A tyrosine, flanked by a serine and an alanine, sits in a loop of a Listeria/Bacterioides repeat-containing protein from Treponema. That loop and the nearby strands form the site for an 89-residue helical minibinder, which meets this target with its second and third helices.

The target sequence: MTGDDSKTIEYKLSFSANGGTGEMESITKEENEKINLPAVKFSRTGFEFLNWNTVADGSGTSYADSAEFIFNADTTLHAQWKEKKAAPSNPENPTQPQNP

The starting binder: SLELEASEVEVEMMAALAEVRRQKRQARGNATLMLRLNQLEQFVSTTLTSWIKKRKQGDVDIEDLIDLGRAQLEVMKTNIDSLRAKLAQ

In silico complex, binder last:
């Protein structure tokens, strides 16, 4: 096959905040290239970052923060969040209403 | 005690890693399951290492660290159970 020998296959890695806030740029690399995932830049008030997952609801493949990632398909990694234990409904100032 | 609870989390994560490695031995000859198990092993190993490092540094409140580790264990166990079921087919 002539003419197509120079084609490169590239895949795009995107990041979803999945209920959090912030921005993380997508990364495009050639097939089979390997990176370590960048440190998470998303945050979510009341939550702690748990891990990445290929499906928003966590039913896909889980990746740890800064895990190795191999480019073999276009992929979106969705932040998974662990809700911090809620403070008691009566926080450090329980006698004052918080309604402005 | 909170230190005993933290030790239990660490032991359970080490047990999860050992279980993934056992599943990889069962999965020899099944390339699809092996790829999934290799990825799960990386997830468990990296998570365990990071959790132990946070525990040693002491910069994170120990109750929060235990809660995080339990949530991480739930993710590990869900994936281990799913793959165990597929290996039994």

Structures and outcomes alike are computed, not measured, with each mutation judged by its predicted interface. Every mutant is made from the incumbent, the best design so far, and compared with it.

Problem: Binder D59 lies in a loop, without steady contact with the target. What does D59E do?

Solution: The prediction is essentially unchanged, and the starting design remains the incumbent. Glutamate keeps the charge and also finds no lasting partner, which probably explains the tie.

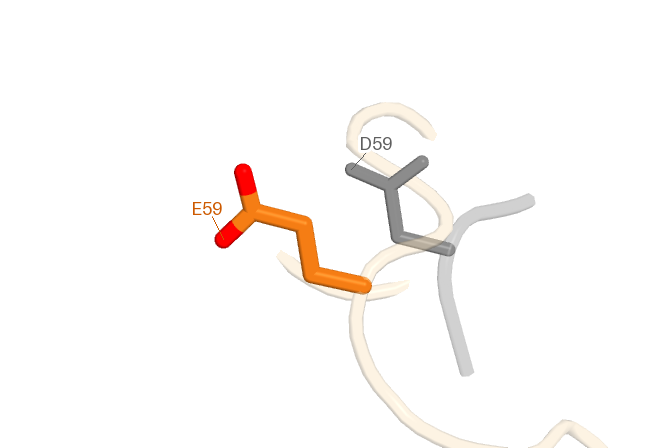
D59E, with the old side chain gray and the new one orange; target residues, blue in other close-ups, are too distant to be drawn. These views use one predicted model apiece and draw its polar contacts as dashes; a bond that most other predictions lack is treated as absent in the text.

Problem: On helix 2, binder F43 rests against target N51, S62, Y63 and A64. How does F43N fare?

Solution: It brings a large predicted loss, and the binder can no longer be placed with confidence. A small polar amide probably cannot replace the broad surface that the phenyl ring lays against the target loop.

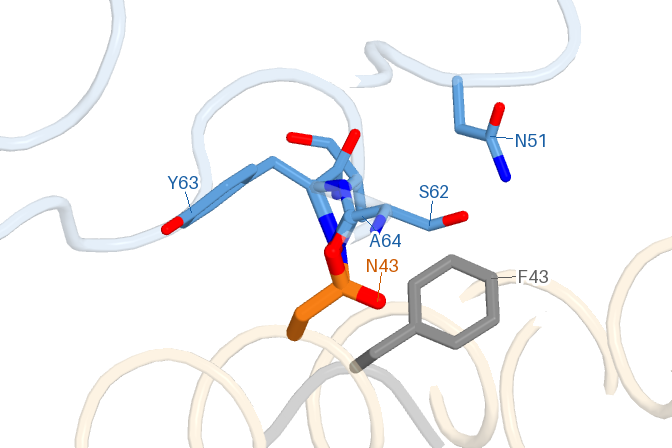
F43N beside target N51, S62, Y63 and A64.

Problem: Binder Q39 grazes target T61 and Y63, binder T46 meets target A64, and binder A71 meets target K82. What happens with Q39V, T46L and A71I?

Solution: The result is a large predicted loss, with no reliable binding position. Extra bulk at 46 or 71 may hold the helices off the target, though the mutations cannot be judged separately.

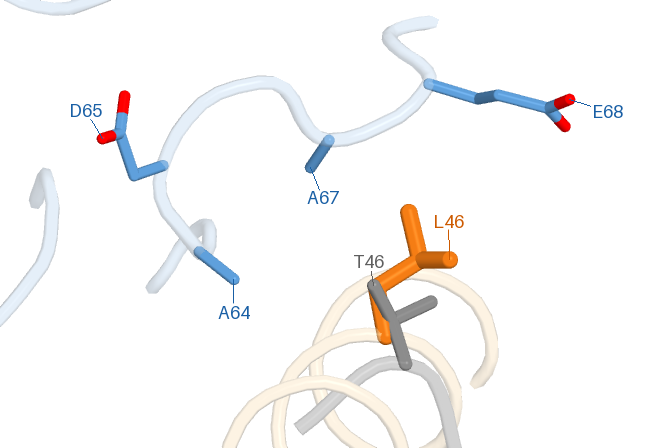
T46L with target A64, D65, A67 and E68.

Problem: Binder V75, on helix 3, lies against L50 in a target strand. What follows from V75Y?

Solution: A large predicted loss follows, and the docking becomes uncertain. Valine makes a compact hydrophobic contact with leucine, and the much longer tyrosine may not fit the same space.

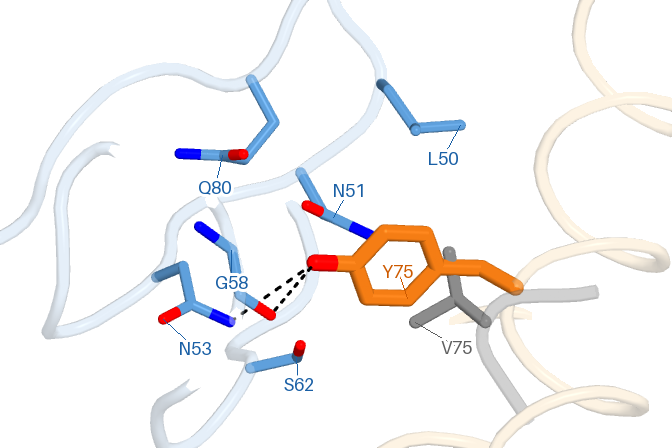
V75Y among target residues including L50, N51 and S62.

Problem: Along helix 3, binder D67 touches target K85, binder L68 touches target E48 and L50, and binder A71 touches target K82. How do D67N, L68V and A71L perform together?

Solution: They produce a large predicted loss and no trustworthy arrangement of the complex. Removing a negative charge near lysine, shortening residue 68 and enlarging residue 71 could each contribute.

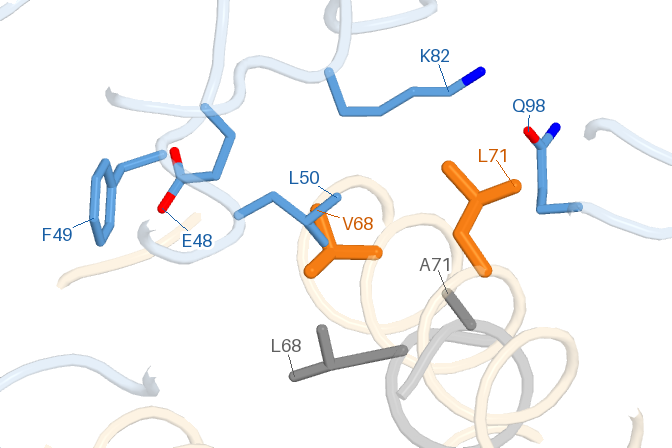
L68V and A71L near target E48, F49, L50 and K82.

Problem: Binder Q42 hydrogen-bonds to the backbone of target E68, binder F43 covers the patch around target Y63, and binder L68 meets target E48 and L50. What comes of Q42N, F43L and L68F?

Solution: This mutant suffers a large predicted loss, and its placement is unresolved. The swaps look conservative, but asparagine may fall short of the backbone, and exchanging flat rings with branched side chains may spoil the fit.

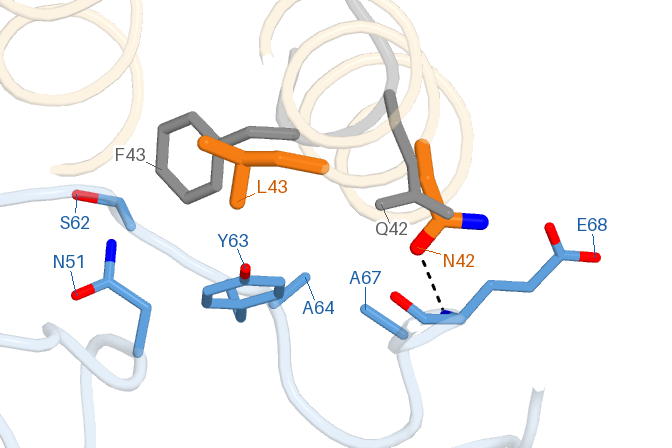
F43L and Q42N with target N51, S62, Y63, A64, A67 and E68.

Problem: Binder Q39 skims target T61 and Y63, binder F43 sits against the same loop, and binder V75 meets target L50. What do the aromatic mutations Q39F, F43W and V75Y do?

Solution: The predicted loss is large, leaving no dependable contacts to inspect. V75Y is damaging by itself, so this says little about the other rings.

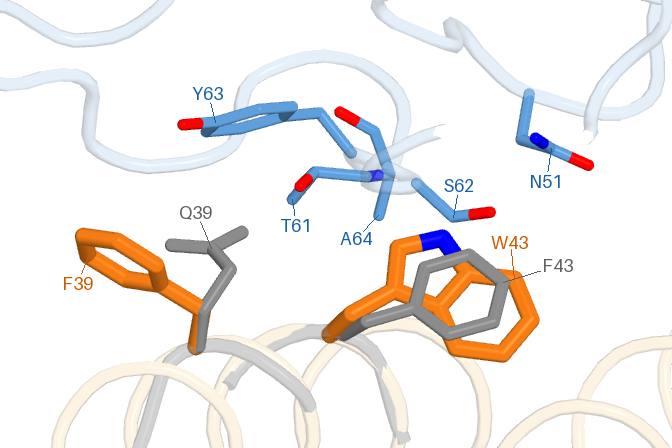
F43W and Q39F, laid onto the earlier design's pose, with target N51 and T61 through A64.

Problem: Binder D67 and A71 contact target K85 and K82, respectively. What is the effect of D67E with A71Y?

Solution: The pair gives a large predicted loss and an uncertain binding position. Glutamate preserves the charge, so suspicion falls on the tyrosine. Isoleucine and leucine at 71 also accompany losses, although none of these mutations is tested alone.

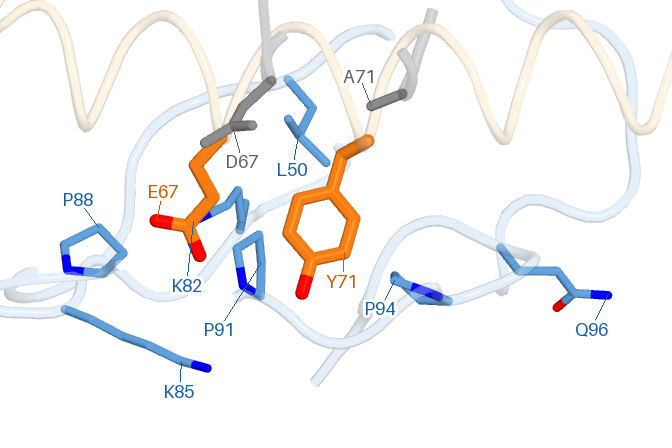
D67E and A71Y with target residues including L50, K82 and K85.

Problem: Binder Q39 brushes target T61 and Y63, while binder F43 lies against target N51, S62, Y63 and A64. Where do Q39D and F43Y lead?

Solution: They lead to a predicted loss. Binder Y43 keeps the ring's contacts and adds a hydrogen bond to target N51, but binder D39 only grazes target T61, and binder Q42 loses its packing against target E68. A new hydrogen bond may not repay the cost of taking a hydroxyl out of water.

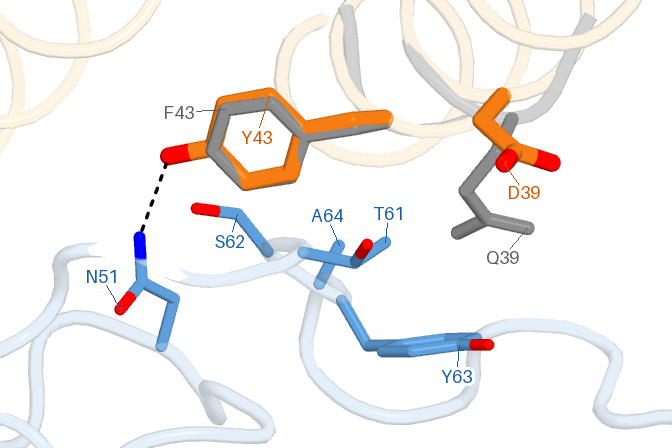
F43Y and Q39D beside target N51 and T61 through A64.

Problem: How does F43H, which puts a different ring against target N51, S62, Y63 and A64, compare with the binder's phenylalanine?

Solution: Histidine causes a large predicted loss, and the complex cannot be modelled confidently. Its ring is smaller and more polar, suggesting that this patch needs hydrophobic surface as well as flatness.

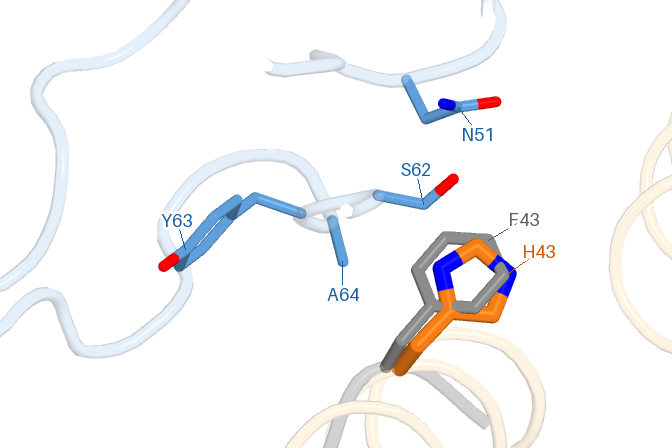
F43H, laid onto the earlier design's pose, with target N51, S62, Y63 and A64.

Problem: Binder S50, on helix 2, has no consistent partner on the target. What does S50L change?

Solution: It delivers a predicted gain and becomes the incumbent. The new leucine rests against target D65. Although aspartate is charged, its carbon atoms and backbone offer packing surface, which leucine's greater reach probably exploits.

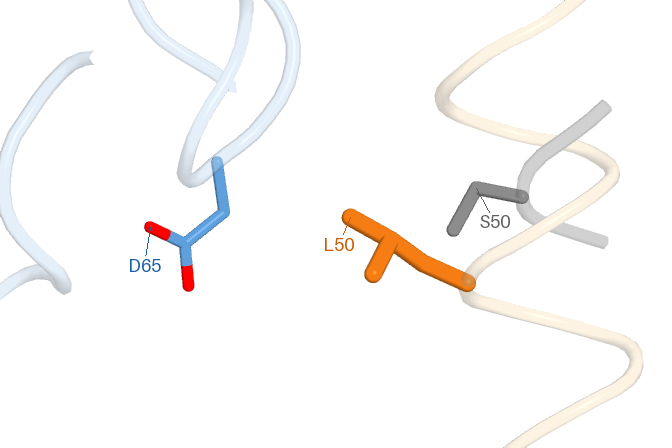
S50L next to target D65.

Problem: Binder F43 contacts target N51, S62, Y63 and A64, whereas binder E63, on helix 3, has no steady contact. How do F43Y and E63K fare?

Solution: Together they incur a large predicted loss. Binder Y43 hydrogen-bonds to target N51 but loses the packing there, binder Q39 slips off target Y63, and binder K63 finds no partner. Both mutants carrying F43Y lose, which hints against the hydroxyl, though the charge reversal may matter too.

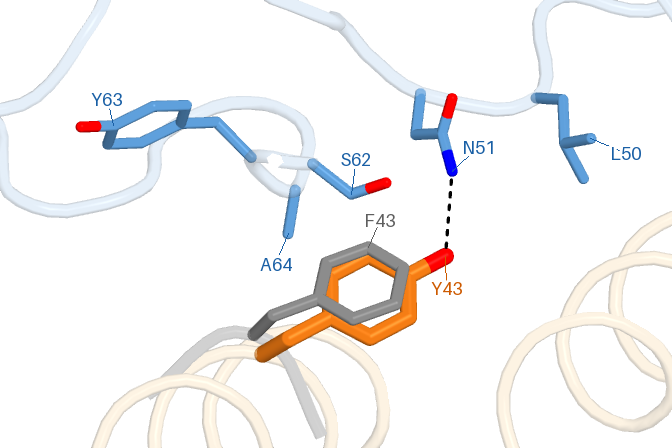
F43Y with target L50, N51, S62, Y63 and A64.

Problem: Binder E3, on helix 1, makes no lasting target contact, and binder N79, on helix 3, just reaches target S62. What happens with E3N and N79H?

Solution: A predicted gain makes this the incumbent, with S50L retained. Binder H79 presses against target S62 and hydrogen-bonds to it, while binder N3 stays unengaged. Histidine, offering both a ring and polar nitrogens to the serine, is the likelier contributor, but it is not tested alone.

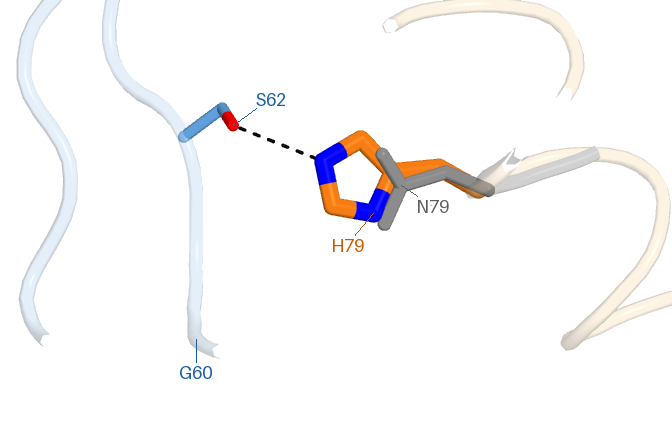
N79H beside target G60 and S62.

Problem: Binder S7 on helix 1 and V60 in a loop lack steady contacts, while binder Q72 on helix 3 leans on target L50. What do S7D, V60M and Q72A bring?

Solution: They bring a predicted gain, and all three join the incumbent. Binder M60 reaches target E48, binder A72 only skims target L50, and binder D7 has no partner. Binder L68 also gains contact with target K82, and binder A71 with target L50. Trimming residue 72 may let helix 3 settle closer as methionine extends the interface, though the credit cannot be divided.

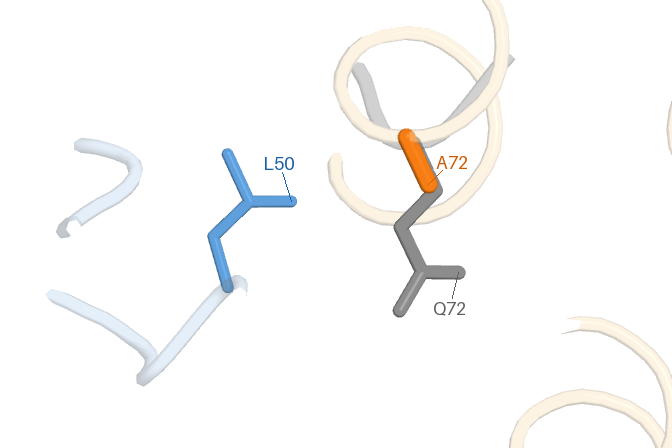
Q72A next to target L50.

Problem: Binder S45 lies on helix 2 without a regular target contact. What does S45K do?

Solution: The prediction holds about level, so the incumbent stays. Lysine makes no steady contact either, presumably remaining in solvent.

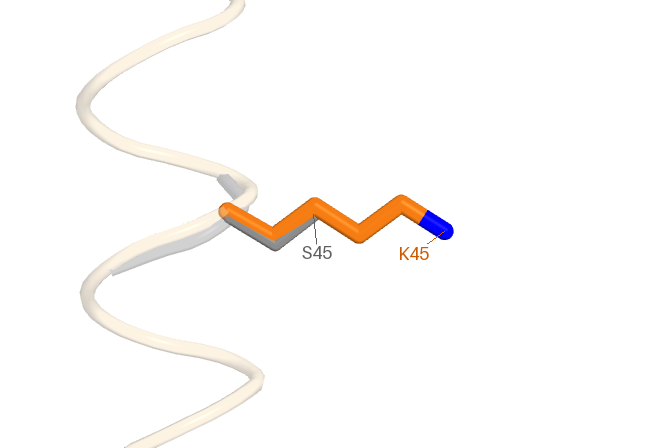
S45K, with no target residue close enough to be drawn.

Problem: Binder Q39 now lies against target T61 and Y63 and hydrogen-bonds to the backbone of target S62. Binder D67 grazes target K82 and K85, and binder L68 meets target L50 and K82. What follows from Q39F, D67E and L68Q?

Solution: The mutant takes a large predicted loss. Binder F39 retains only target T61, while binder E67 and Q68 merely brush target K85 and E48, respectively. Binder T46 picks up target A67, but binder D64 leaves target K84. Phenylalanine's side chain cannot make the backbone hydrogen bond, and glutamine probably suits the target's leucine poorly.

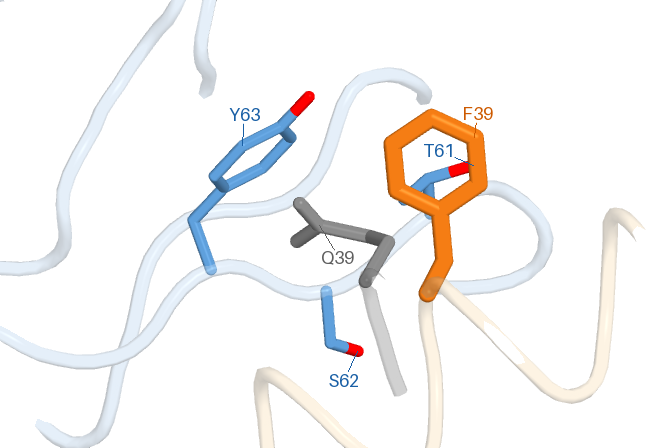
Q39F with target T61, S62 and Y63.

Problem: Binder L50 rests on target D65, and binder V75 now lightly contacts target L50, N51 and S62. How do L50E and V75L perform?

Solution: A large predicted loss results. Binder E50 meets target S66 instead, perhaps repelled by the aspartate, and binder L75 grazes only target N51 and S62. Binder T46 gains target A67, but binder Q39 loses target Y63, and binder H79 loses its hydrogen bond to target S62. As with tyrosine, extra bulk at 75 may disturb the fit.

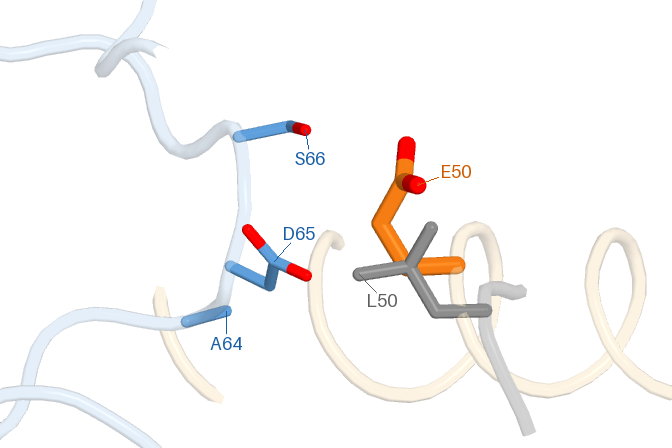
L50E near target A64, D65 and S66.

Problem: Binder Q39 engages target T61, S62 and Y63, binder E63 has no steady partner, and binder A72 skims target L50. What comes of Q39E, E63K and A72L?

Solution: The outcome is a large predicted loss, and the binder shifts. Binder L72 meets target L50, binder E39 keeps only target T61, and binder K63 stays unengaged. Binder Q42, M60 and D64 lose their packing against target E68, E48 and K84, respectively. Leucine may wedge helix 3 outward, and charged glutamate cannot donate a hydrogen bond as glutamine can.

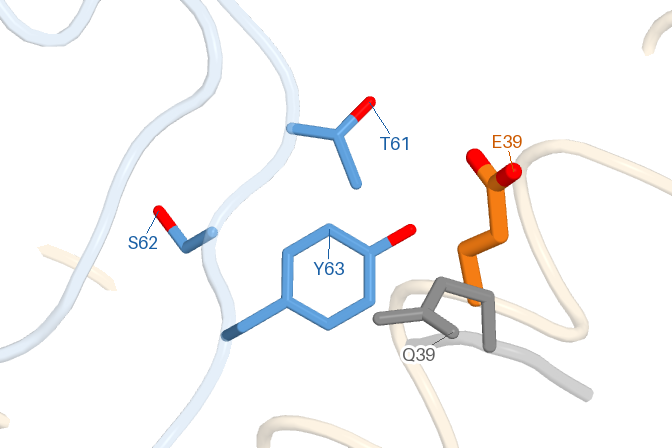
Q39E with target T61, S62 and Y63.

The best design carries E3N, S7D, S50L, V60M, Q72A and N79H. It shows a large predicted gain over the start, with a confidently modelled interface.

Its sequence: SLNLEADEVEVEMMAALAEVRRQKRQARGNATLMLRLNQLEQFVSTTLTLWIKKRKQGDMDIEDLIDLGRAALEVMKTHIDSLRAKLAQ

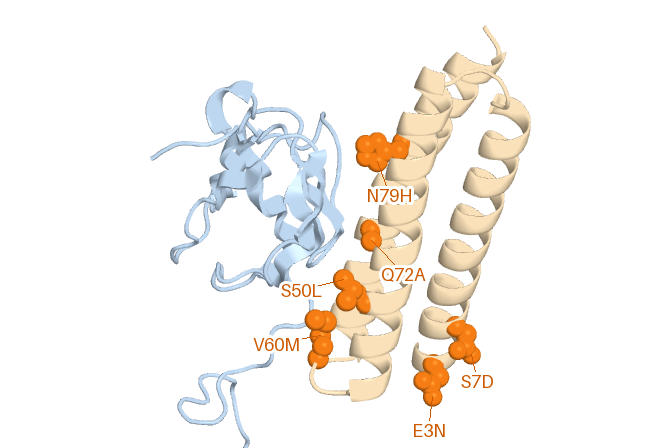
The final complex, with the target pale blue, the binder pale orange and side chains that differ from the start as orange spheres.

On helix 2, the predictions favor phenylalanine at binder position 43, against target N51 and the loop around Y63. Binder Q39 and Q42 supply amides that hydrogen-bond to the target backbone at S62 and E68. Binder T46 covers target A64, and leucine at binder position 50 extends the packing to target D65.

On helix 3, the favored design sets binder L68 and A71 against target L50 and K82, keeps binder A72 and V75 compact, and offers binder H79 to target S62. Binder D64 contacts target K84 and the backbone of A86, while the binder's loop residue M60 reaches target E48.

The clearest things to avoid are smaller polar residues at binder position 43 and tyrosine at 75. Combined mutations also caution, less directly, against tyrosine at 43, bulk at 71 or 72, acids at 39 or 50, and replacing leucine at 68. Overall, the predictions favor keeping the central phenyl ring, staying small opposite the target's strands, and adding reach at the edges of the interface.